Researcher: The target is a SAM domain-containing protein from Clupeocephala: MCFSLSKAADLDHHWVAQAWLTDVGLPQYSQFFHTHLVDGRLLSTLTRTDLEKHLHVSKKAHQNSLLLGIQLLHTLSFDKESRRSECGNQNTDPVVWTCHRIIKWIKEIDLKEFADNLQNSGVHGAIMVLDPSFSSDTMATALCIPCNNRAGLDQEVEPLGTPPTLHRQSSLSSSSPSCHDDQQSLRRVKVEH

The starting design is an 86-residue minibinder: MKISRTILIRIHLALLLYILYASSSLARENPEEGERYRRNVNADMSEAFRNDPRLRRYEEEFRRLFNAGDAEGLRAWIRKVIRAFR

Structure prediction before any mutation:
């Protein structure tokens, strides 16, 4: 614990805003972290309220991602290099994987057409392993993999963010099928199994 | 009846996330979460085996590997199944 706090002082606010946020998969918050001078010591004290009100992190999934990234820093004793050096080893615990390492893993399991959708998603090893709300459905949503088509309708759900190139399916929205009308037939039964 | 490629991709992802979670040393500190992942995968796989006879031939090996907690064997099993359904 005392060793961890002294190491936290070595994590300056430039490293937090640039390197650490990139490893967590949330570089879009870099400006807010930088202007608030968030260094390793301040990072260790952040609450969910601080993230929302002072760092403008309003999405709960991103708040969870940041808080678990901070928890991982505590576990690694705030060592600047330990996450990246451990992430480069194929035998490392998946909990330390950066967002980039997960993108690489998605490409390795034959899902390469979806992998780049994890950029800026806040998906990293600690969120996958430690967040009780994280699931394969959460990951599939972050990857923009279409939802289960057991109802026989292949309507694409709106992805995280709406780049213009994704609007080529706008003609399909005129007959919005109700995927939720079929949810009681299978999903509820499976969950309570 | 035939399982769609999208369903196979989502099942494949669910199984690989379970394997990834089970290989983490921190998962042993949260046994309820491990059991939830395990239950969800088991339910999804049982439905998949019921719905597609081509997949059913792989069921016995899956059950053995899954019940044994053989993560390396499950990774090999997943790749074999995905290759067979290409």
């Amino acid at each position: 614990m005392c060793f961890s706090l002294s190491k936290a002082a070595d994590l300056d606010h430039h490293w937090v805003a640039q390197a650490w946020l990139t490893d967590v998969g949330l570089p879009q918050y870099s400006q807010f972290f930088h202007t608030h001078l968030v260094d390793g010591r301040l990072l260790s004290t952040l609450t969910r309220t601080d993230l929302e009100k002072h760092l403008h992190v309003s999405k709960k999934a991103h708040q969870n991602s940041l808080l678990l990234g901070i928890q991982l820093l505590h576990t690694l004793s705030f060592d600047k290099e330990s996450r990246r050096s451990e992430c480069g080893n194929q035998n490392t615990d998946p909990v330390v994987w950066t967002c980039h390492r997960i993108i690489k893993w998605i490409k390795e399991i034959d899902l390469k057409e979806f992998a780049d959708n994890l950029q800026n998603s806040g998906v990293h090893g600690a969120i996958m392993v430690l967040d009780p709300s994280f699931s394969s459905d959460t990951m599939a949503t972050a990857l923009c993999i279409p939802c289960n088509n057991r109802a026989g309708l292949d309507q694409e759900v709106e992805p995280l963010g709406t780049p213009p190139t994704l609007h080529r399916q706008s003609s399909l929205s005129s007959s919005s099928p109700s995927c939720h009308d079929d949810q009681q037939s299978l999903r509820r039964v499976k969950v309570e199994h | 009846m035939k399982i769609s490629r999208t369903i196979l991709i989502r099942i494949h992802l669910a199984l690989l996330l379970y394997i990834l979670y089970a290989s983490s040393s921190l998962a042993r500190e949260n046994p309820e979460e491990g059991e939830r992942y395990r239950r969800n995968v088991n339910a999804d796989m049982s439905e998949a085996f019921r719905n597609d006879p081509r997949l059913r031939r792989y069921e016995e090996e899956f059950r053995r590997l899954f019940n044994a907690g053989d993560a390396e064997g499950l990774r090999a099993w997943i790749r074999k199944v995905i290759r067979a359904f290409r």

Where do they meet?

Modeller: The binder's first helix lies along a largely hydrophobic target surface that includes Trp105, Ile109, Met128 and Met139. The following loop and second helix meet target Asp93, and the third helix reaches the target loop around Pro132. Residues numbered above 86 here are always the target's, and the others the binder's. All structures and binding effects come from computation, not measurement.

Researcher: Binder Ser24, in the loop, hydrogen-bonds to target Asp93 and rests against Val129. Would S24H be worth keeping?

Modeller: No, predicted binding declines. The variant has no reliable bound arrangement, so its contacts are unknown. Histidine may be too bulky to replace the small hydroxyl side chain.

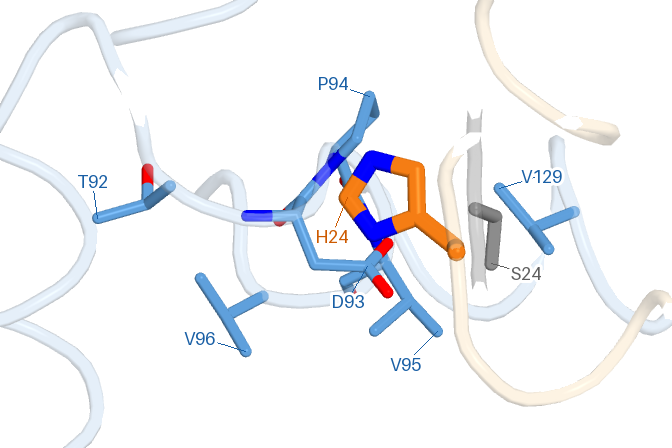
S24H on the earlier pose near target Asp93, Pro94 and Val129, with the old side chain gray, the new one orange and target residues blue. Here and below, any dashes link polar atoms that lie close in one sampled model; the text counts only contacts that most of the models share.

Researcher: Thr6, in the first helix, grazes target Pro146 and Cys147. Would T6W help or hurt?

Modeller: It is predicted to hurt. The binder cannot be placed with confidence, perhaps because tryptophan needs more room than this spot offers.

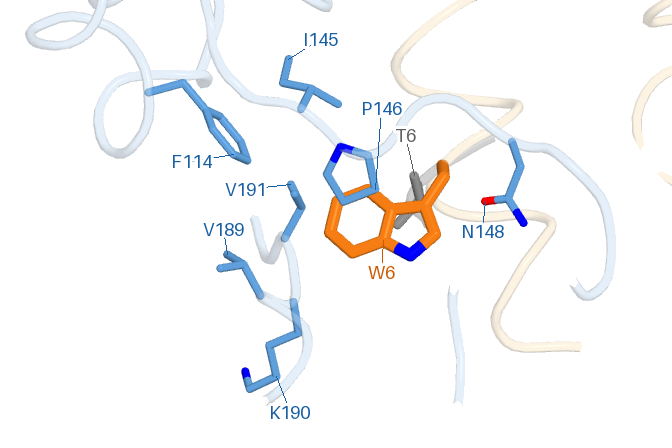
T6W near target Phe114, Ile145 and Pro146.

Researcher: Arg10 forms a salt bridge with target Asp137, bonds to the Pro146 backbone and touches Cys147. Ser23 brushes Pro94. How do R10M and S23G together affect the favourability of binding?

Modeller: It is about unchanged in the prediction, so the baseline stays. Met10 has no lasting contact and Gly23 skims Asp93. The binder sits differently, which may offset the lost bonds.

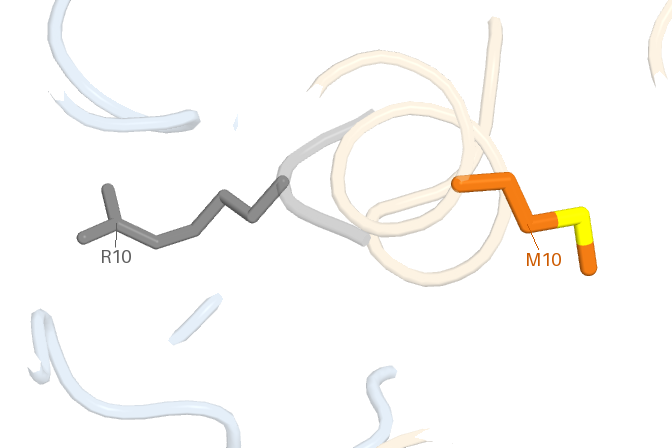
R10M, with the old binder laid onto the new pose and no target residue close enough to draw.

Researcher: Ile7 grazes target Arg150, Ser24 holds Asp93, and Arg36 lies against Pro132 and bonds to its backbone. What is the impact of I7L, S24Y and R36F?

Modeller: Predicted binding strength decreases, and no dependable pose emerges. No replacement is isolated, though a large ring at position 24 is again a suspect.

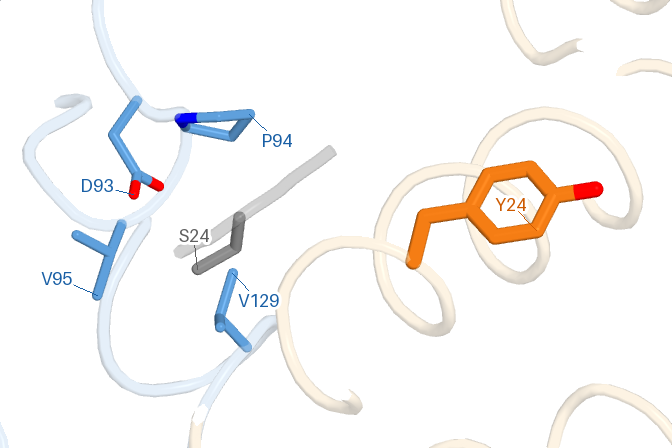
S24Y on the earlier pose, near target Asp93, Pro94, Val95 and Val129.

Researcher: Leu16, in the first helix, sits against target Trp105 and Ile109. Would L16E be worth adopting?

Modeller: Yes, predicted binding improves greatly, and this becomes the baseline. Glu16 touches the same residues, but the binder shifts. His12 gains a hydrogen bond to the Ile109 backbone and Leu17 reaches Trp105, while Ile9 leaves Leu111, Leu20 leaves Met128 and Arg86 loses its salt bridge with Asp110. Glutamate forms no salt bridge itself, so the benefit may come from reseating the helix.

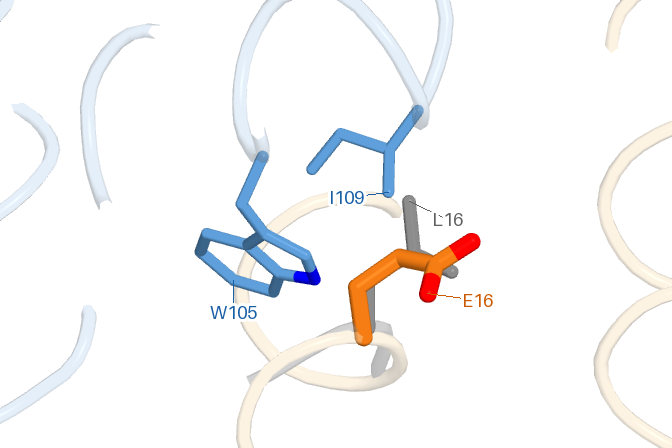
L16E beside target Trp105 and Ile109, with the old binder laid onto the new pose.

Researcher: Tyr37, in the third helix, now leans on target Ser135. Does Y37F help or hurt?

Modeller: Neither, really, in the prediction, so tyrosine stays. The pose shifts and Phe37 has no persistent contact, suggesting the hydroxyl contributes little in this baseline.

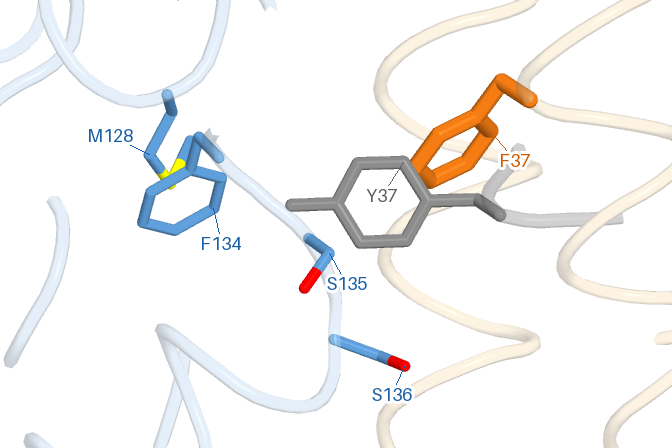
Y37F near target Met128, Phe134, Ser135 and Ser136.

Researcher: Thr6 contacts target Pro146, Glu16 contacts Trp105 and Ile109, and Leu26 contacts Asp93 and Val129. How favourable is binding with T6S, E16A and L26A?

Modeller: About as favourable as before, by computation, and the baseline stands. The smaller side chains touch less, but a shift pairs Arg5 with Glu113 and returns Ile9 to Leu111 and Leu20 to Met128. Position 16 may not need a charge, although the other replacements could mask a cost.

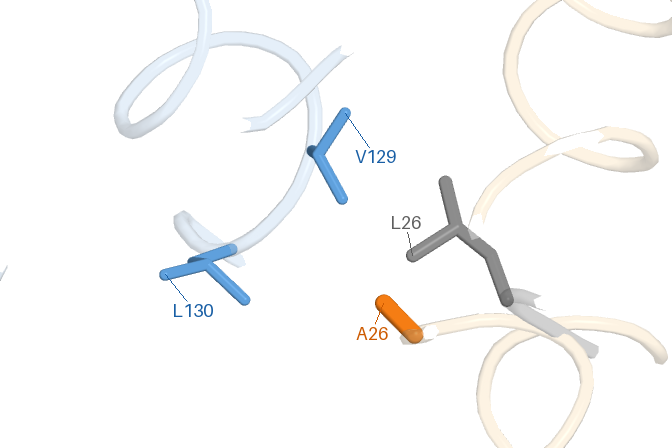
L26A near target Val129 and Leu130, with the old binder laid onto the new pose.

Researcher: Arg10 pairs with target Asp137, rests on Ile145 and bonds to the backbones of Ile145 and Pro146. What does R10I do to binding strength?

Modeller: Predicted strength is essentially unaffected, so arginine remains. Ile10 meets Cys147, and a shift brings Ile9 against Leu111. Nonpolar contact may compensate for the lost polar bonds.

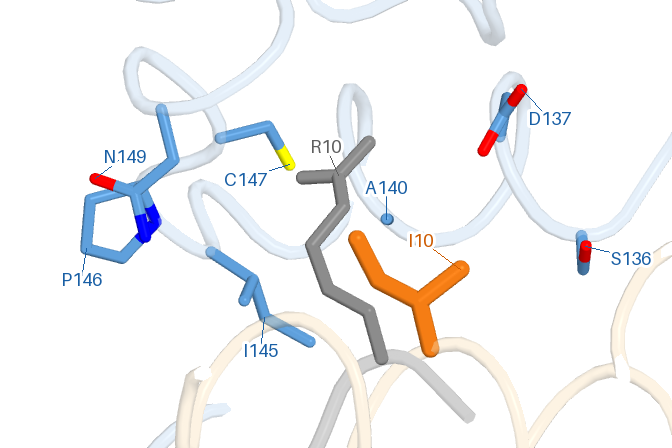
R10I near target Asp137, Ile145, Pro146 and Cys147.

Researcher: With Thr6 on target Pro146 and Glu16 on Trp105 and Ile109, would T6S plus E16L be worth keeping?

Modeller: No, predicted binding declines sharply. The binder takes a different pose where neither new residue holds a contact. T6S also appears in the neutral variant with Ala16, so restoring leucine is the likelier cause. Its branched side chain may seat poorly here despite the hydrophobic neighbours.

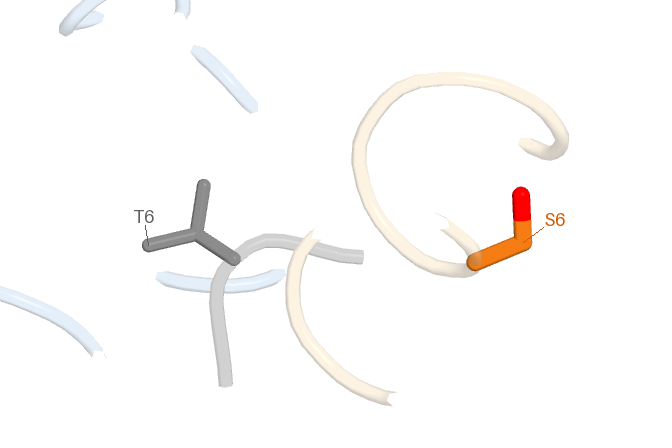
T6S, with the old binder laid onto the new pose and no target residue near enough to show.

Researcher: Glu33 lightly touches target Val129, Asp131 and Pro132, while Asn40 and Ile82 have no stable partners. Would E33K, N40E and I82R help or hurt?

Modeller: They are predicted to help, and all three enter the baseline. In a shifted pose, Lys33 hydrogen-bonds to the Asp131 backbone, Glu40 brushes Ser135 and Ser136, and Arg82, in the fifth helix, brushes Asp110 and Leu111. Positive side chains plausibly suit these acidic loops, but the credit cannot be divided.

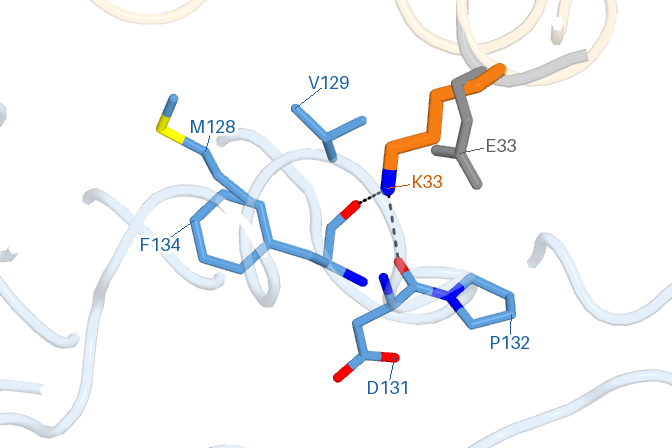
E33K near target Val129, Asp131, Pro132 and Phe134, with the old binder laid onto the new pose.

Researcher: Ala43, in the third helix, makes no regular target contact. How does A43R affect the thermodynamics of binding?

Modeller: Computed favourability hardly moves, and alanine stays. Arg43 forms a salt bridge with Asp137, and a shift adds contacts for Leu26, Tyr37 and Glu40. It also approaches target Arg150, whose like charge may cancel the gains.

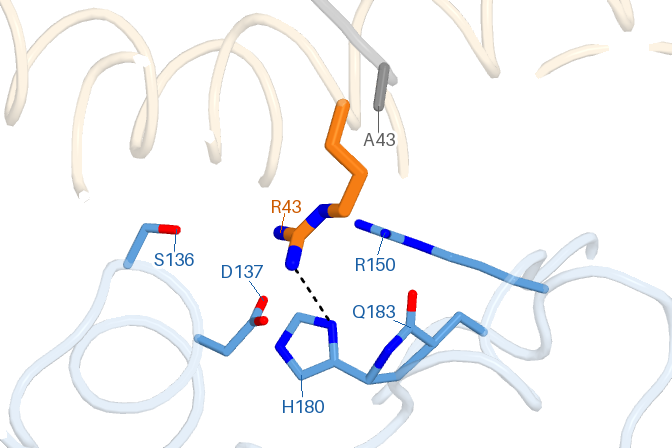
A43R near target Ser136, Asp137 and Arg150.

Researcher: Tyr21 only skims target Val129, while Leu26 rests against it. What is the impact of Y21I with L26A?

Modeller: Predicted binding strength increases, and both join the baseline. Ile21 nestles against Met128 and Val129, while Ala26 touches Val95 and bonds through its backbone to Asp93. Ser24 regains its Asp93 bond, Lys33 meets Val129 and Tyr37 bonds to the Met128 backbone. Smaller side chains may let this region settle closer, though neither replacement is tested alone.

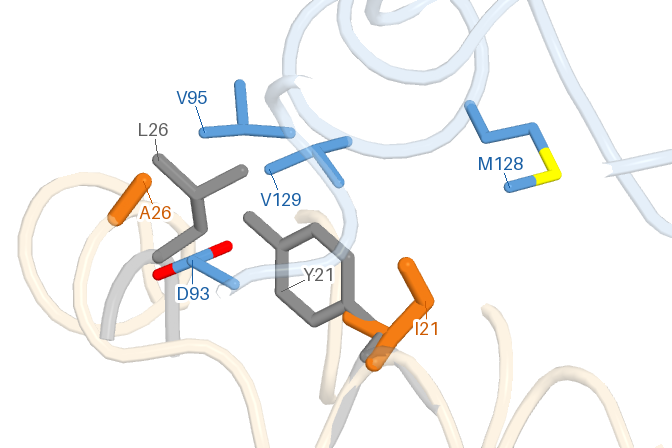
L26A and Y21I near target Asp93, Val95, Met128 and Val129, with the old binder laid onto the new pose.

Researcher: Glu47, further along the third helix, has no consistent target partner. Is E47D worth adopting?

Modeller: Not especially; predicted binding barely changes. Asp47 finds no partner either, as might be expected from shortening a side chain already out of contact.

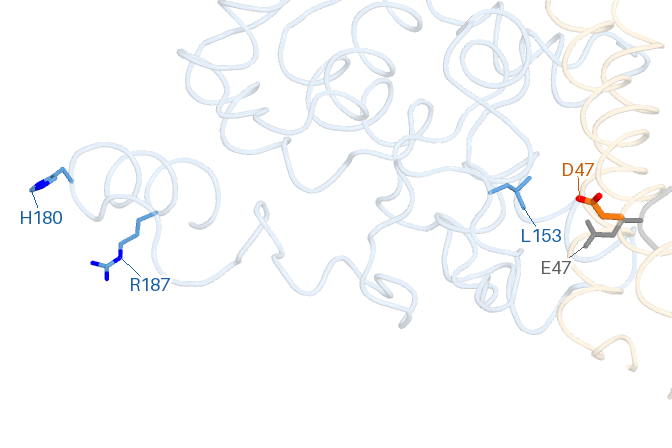
E47D with target Leu153, His180 and Arg187.

Researcher: Leu20 lies against target Pro94, Trp97 and Trp105, and Glu40 now bonds to the backbone and side chain of Ser136. Would L20A with E40Y help or hurt?

Modeller: Hurt, according to the prediction. Ala20 keeps only Pro94, and Tyr40 bonds to Asp137 instead. The pose shifts, adding contacts for Arg10, His12 and Leu17 but removing some for Ile21, Ser24 and Tyr37. Losing the tryptophan packing is a plausible cost, as is losing the Ser136 bonds.

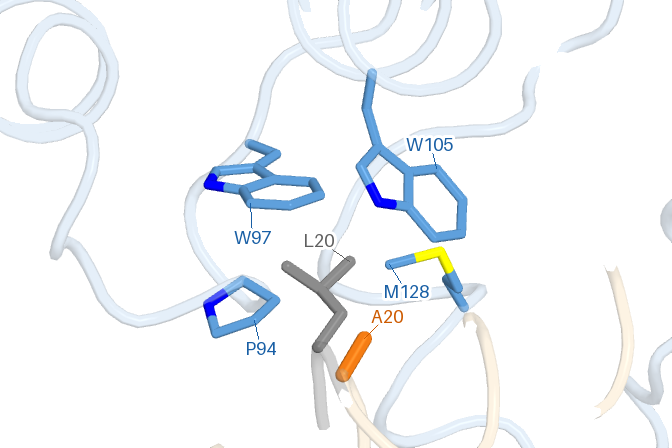
L20A near target Pro94, Trp97, Trp105 and Met128.

Researcher: Ile7 grazes target Asn148, and Glu40 holds Ser136. How do I7G and E40S affect favourability?

Modeller: It is predicted to stay about level, so the baseline holds. Gly7 loses contact and Ser40 only brushes Ser136. The Glu40 bonds therefore seem dispensable, which points toward L20A in the previous variant without clearing Tyr40.

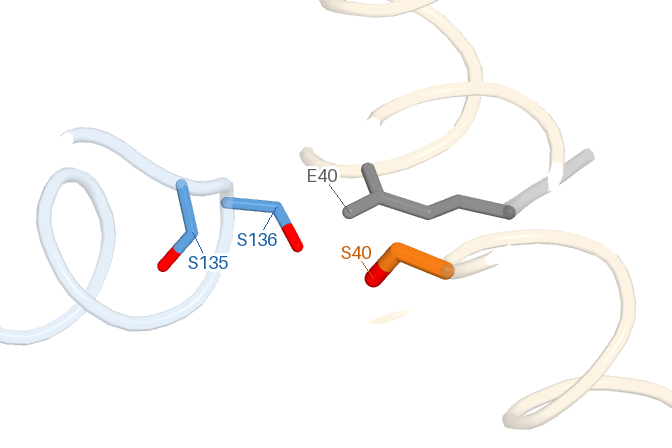
E40S beside target Ser135 and Ser136.

Researcher: Arg5 forms a salt bridge with target Glu113, and Arg82 skims Ile109, Asp110 and Leu111. What do R5N and R82A do to binding strength?

Modeller: Modelled strength decreases. Neither new residue keeps a contact, and Arg10 loses its packing against Ile145. Removing positive charge beside this acidic stretch probably matters, but either replacement could be responsible.

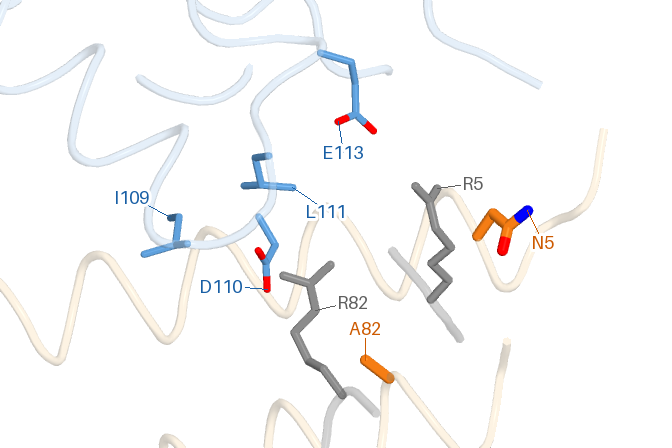
R5N and R82A near target Ile109, Asp110, Leu111 and Glu113.

Researcher: Leu17 contacts target Trp105, Ser136 and Met139, and Leu20 contacts Pro94, Trp97 and Trp105. Lys33 touches Val129 and bonds to the Asp131 and Phe134 backbones. Would L17A, L20F and K33R be worth keeping?

Modeller: No, predicted binding declines. Ala17 only grazes Trp105 and Ser136, Phe20 adds Ile102 and Met128, and Arg33 bonds to the Val129 backbone and touches Pro132. Arg82 gains a salt bridge with Asp110, while Glu16 leaves Trp105. Lost packing at position 17 may outweigh the additions, though the effects cannot be separated.

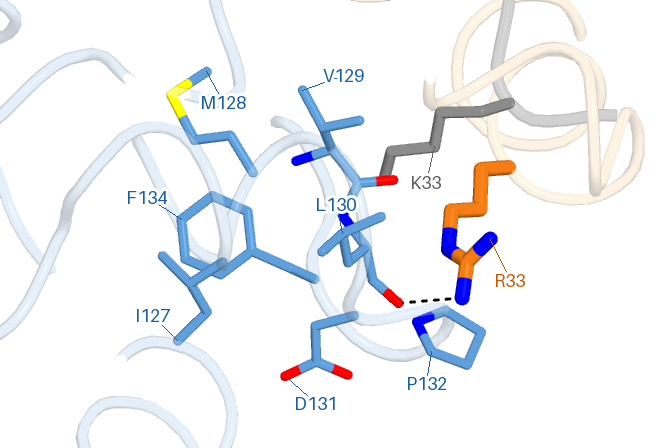
K33R near target Val129, Asp131, Pro132 and Phe134.

Researcher: Which design comes out best overall?

Modeller: The one carrying L16E, Y21I, L26A, E33K, N40E and I82R: MKISRTILIRIHLALELYILIASSSAARENPEKGERYRREVNADMSEAFRNDPRLRRYEEEFRRLFNAGDAEGLRAWIRKVRRAFR

It is predicted to bind far better than the start, with a confidently modelled interface.

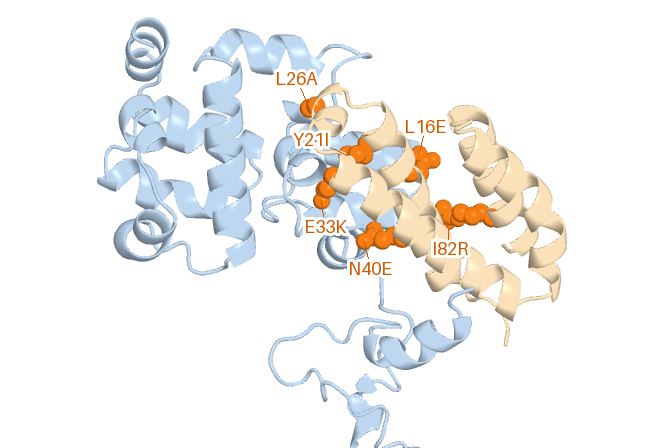
The final complex, with the target pale blue, the binder pale orange and side chains that differ from the start as orange spheres.

Researcher: What does this target want from a binder?

Modeller: The predictions favour a helix with an aliphatic face, here binder Ile9, Leu13, Leu17, Leu20 and Ile21, covering the target from Leu111 and Met139 across Trp105 to Val129. Position 16 gives the clearest lesson: glutamate does far better than leucine, and alanine seems tolerated.

Near target Asp93, they favour small residues that offer hydrogen bonds, as binder Ser24, Ser25 and Ala26 do. Around the rim, they favour positive side chains at binder positions 5, 33 and 82, near target Glu113, Asp131 and Asp110, though that evidence comes from combined replacements. Binder Arg36 and Tyr37 add bonds to the target backbone. Positions 10, 37, 40, 43 and 47 each tolerate some change.

The predictions argue against large rings at positions 6 and 24, leucine at 16 and, less certainly, trimming Leu17 or Leu20 to alanine or removing Arg5 and Arg82.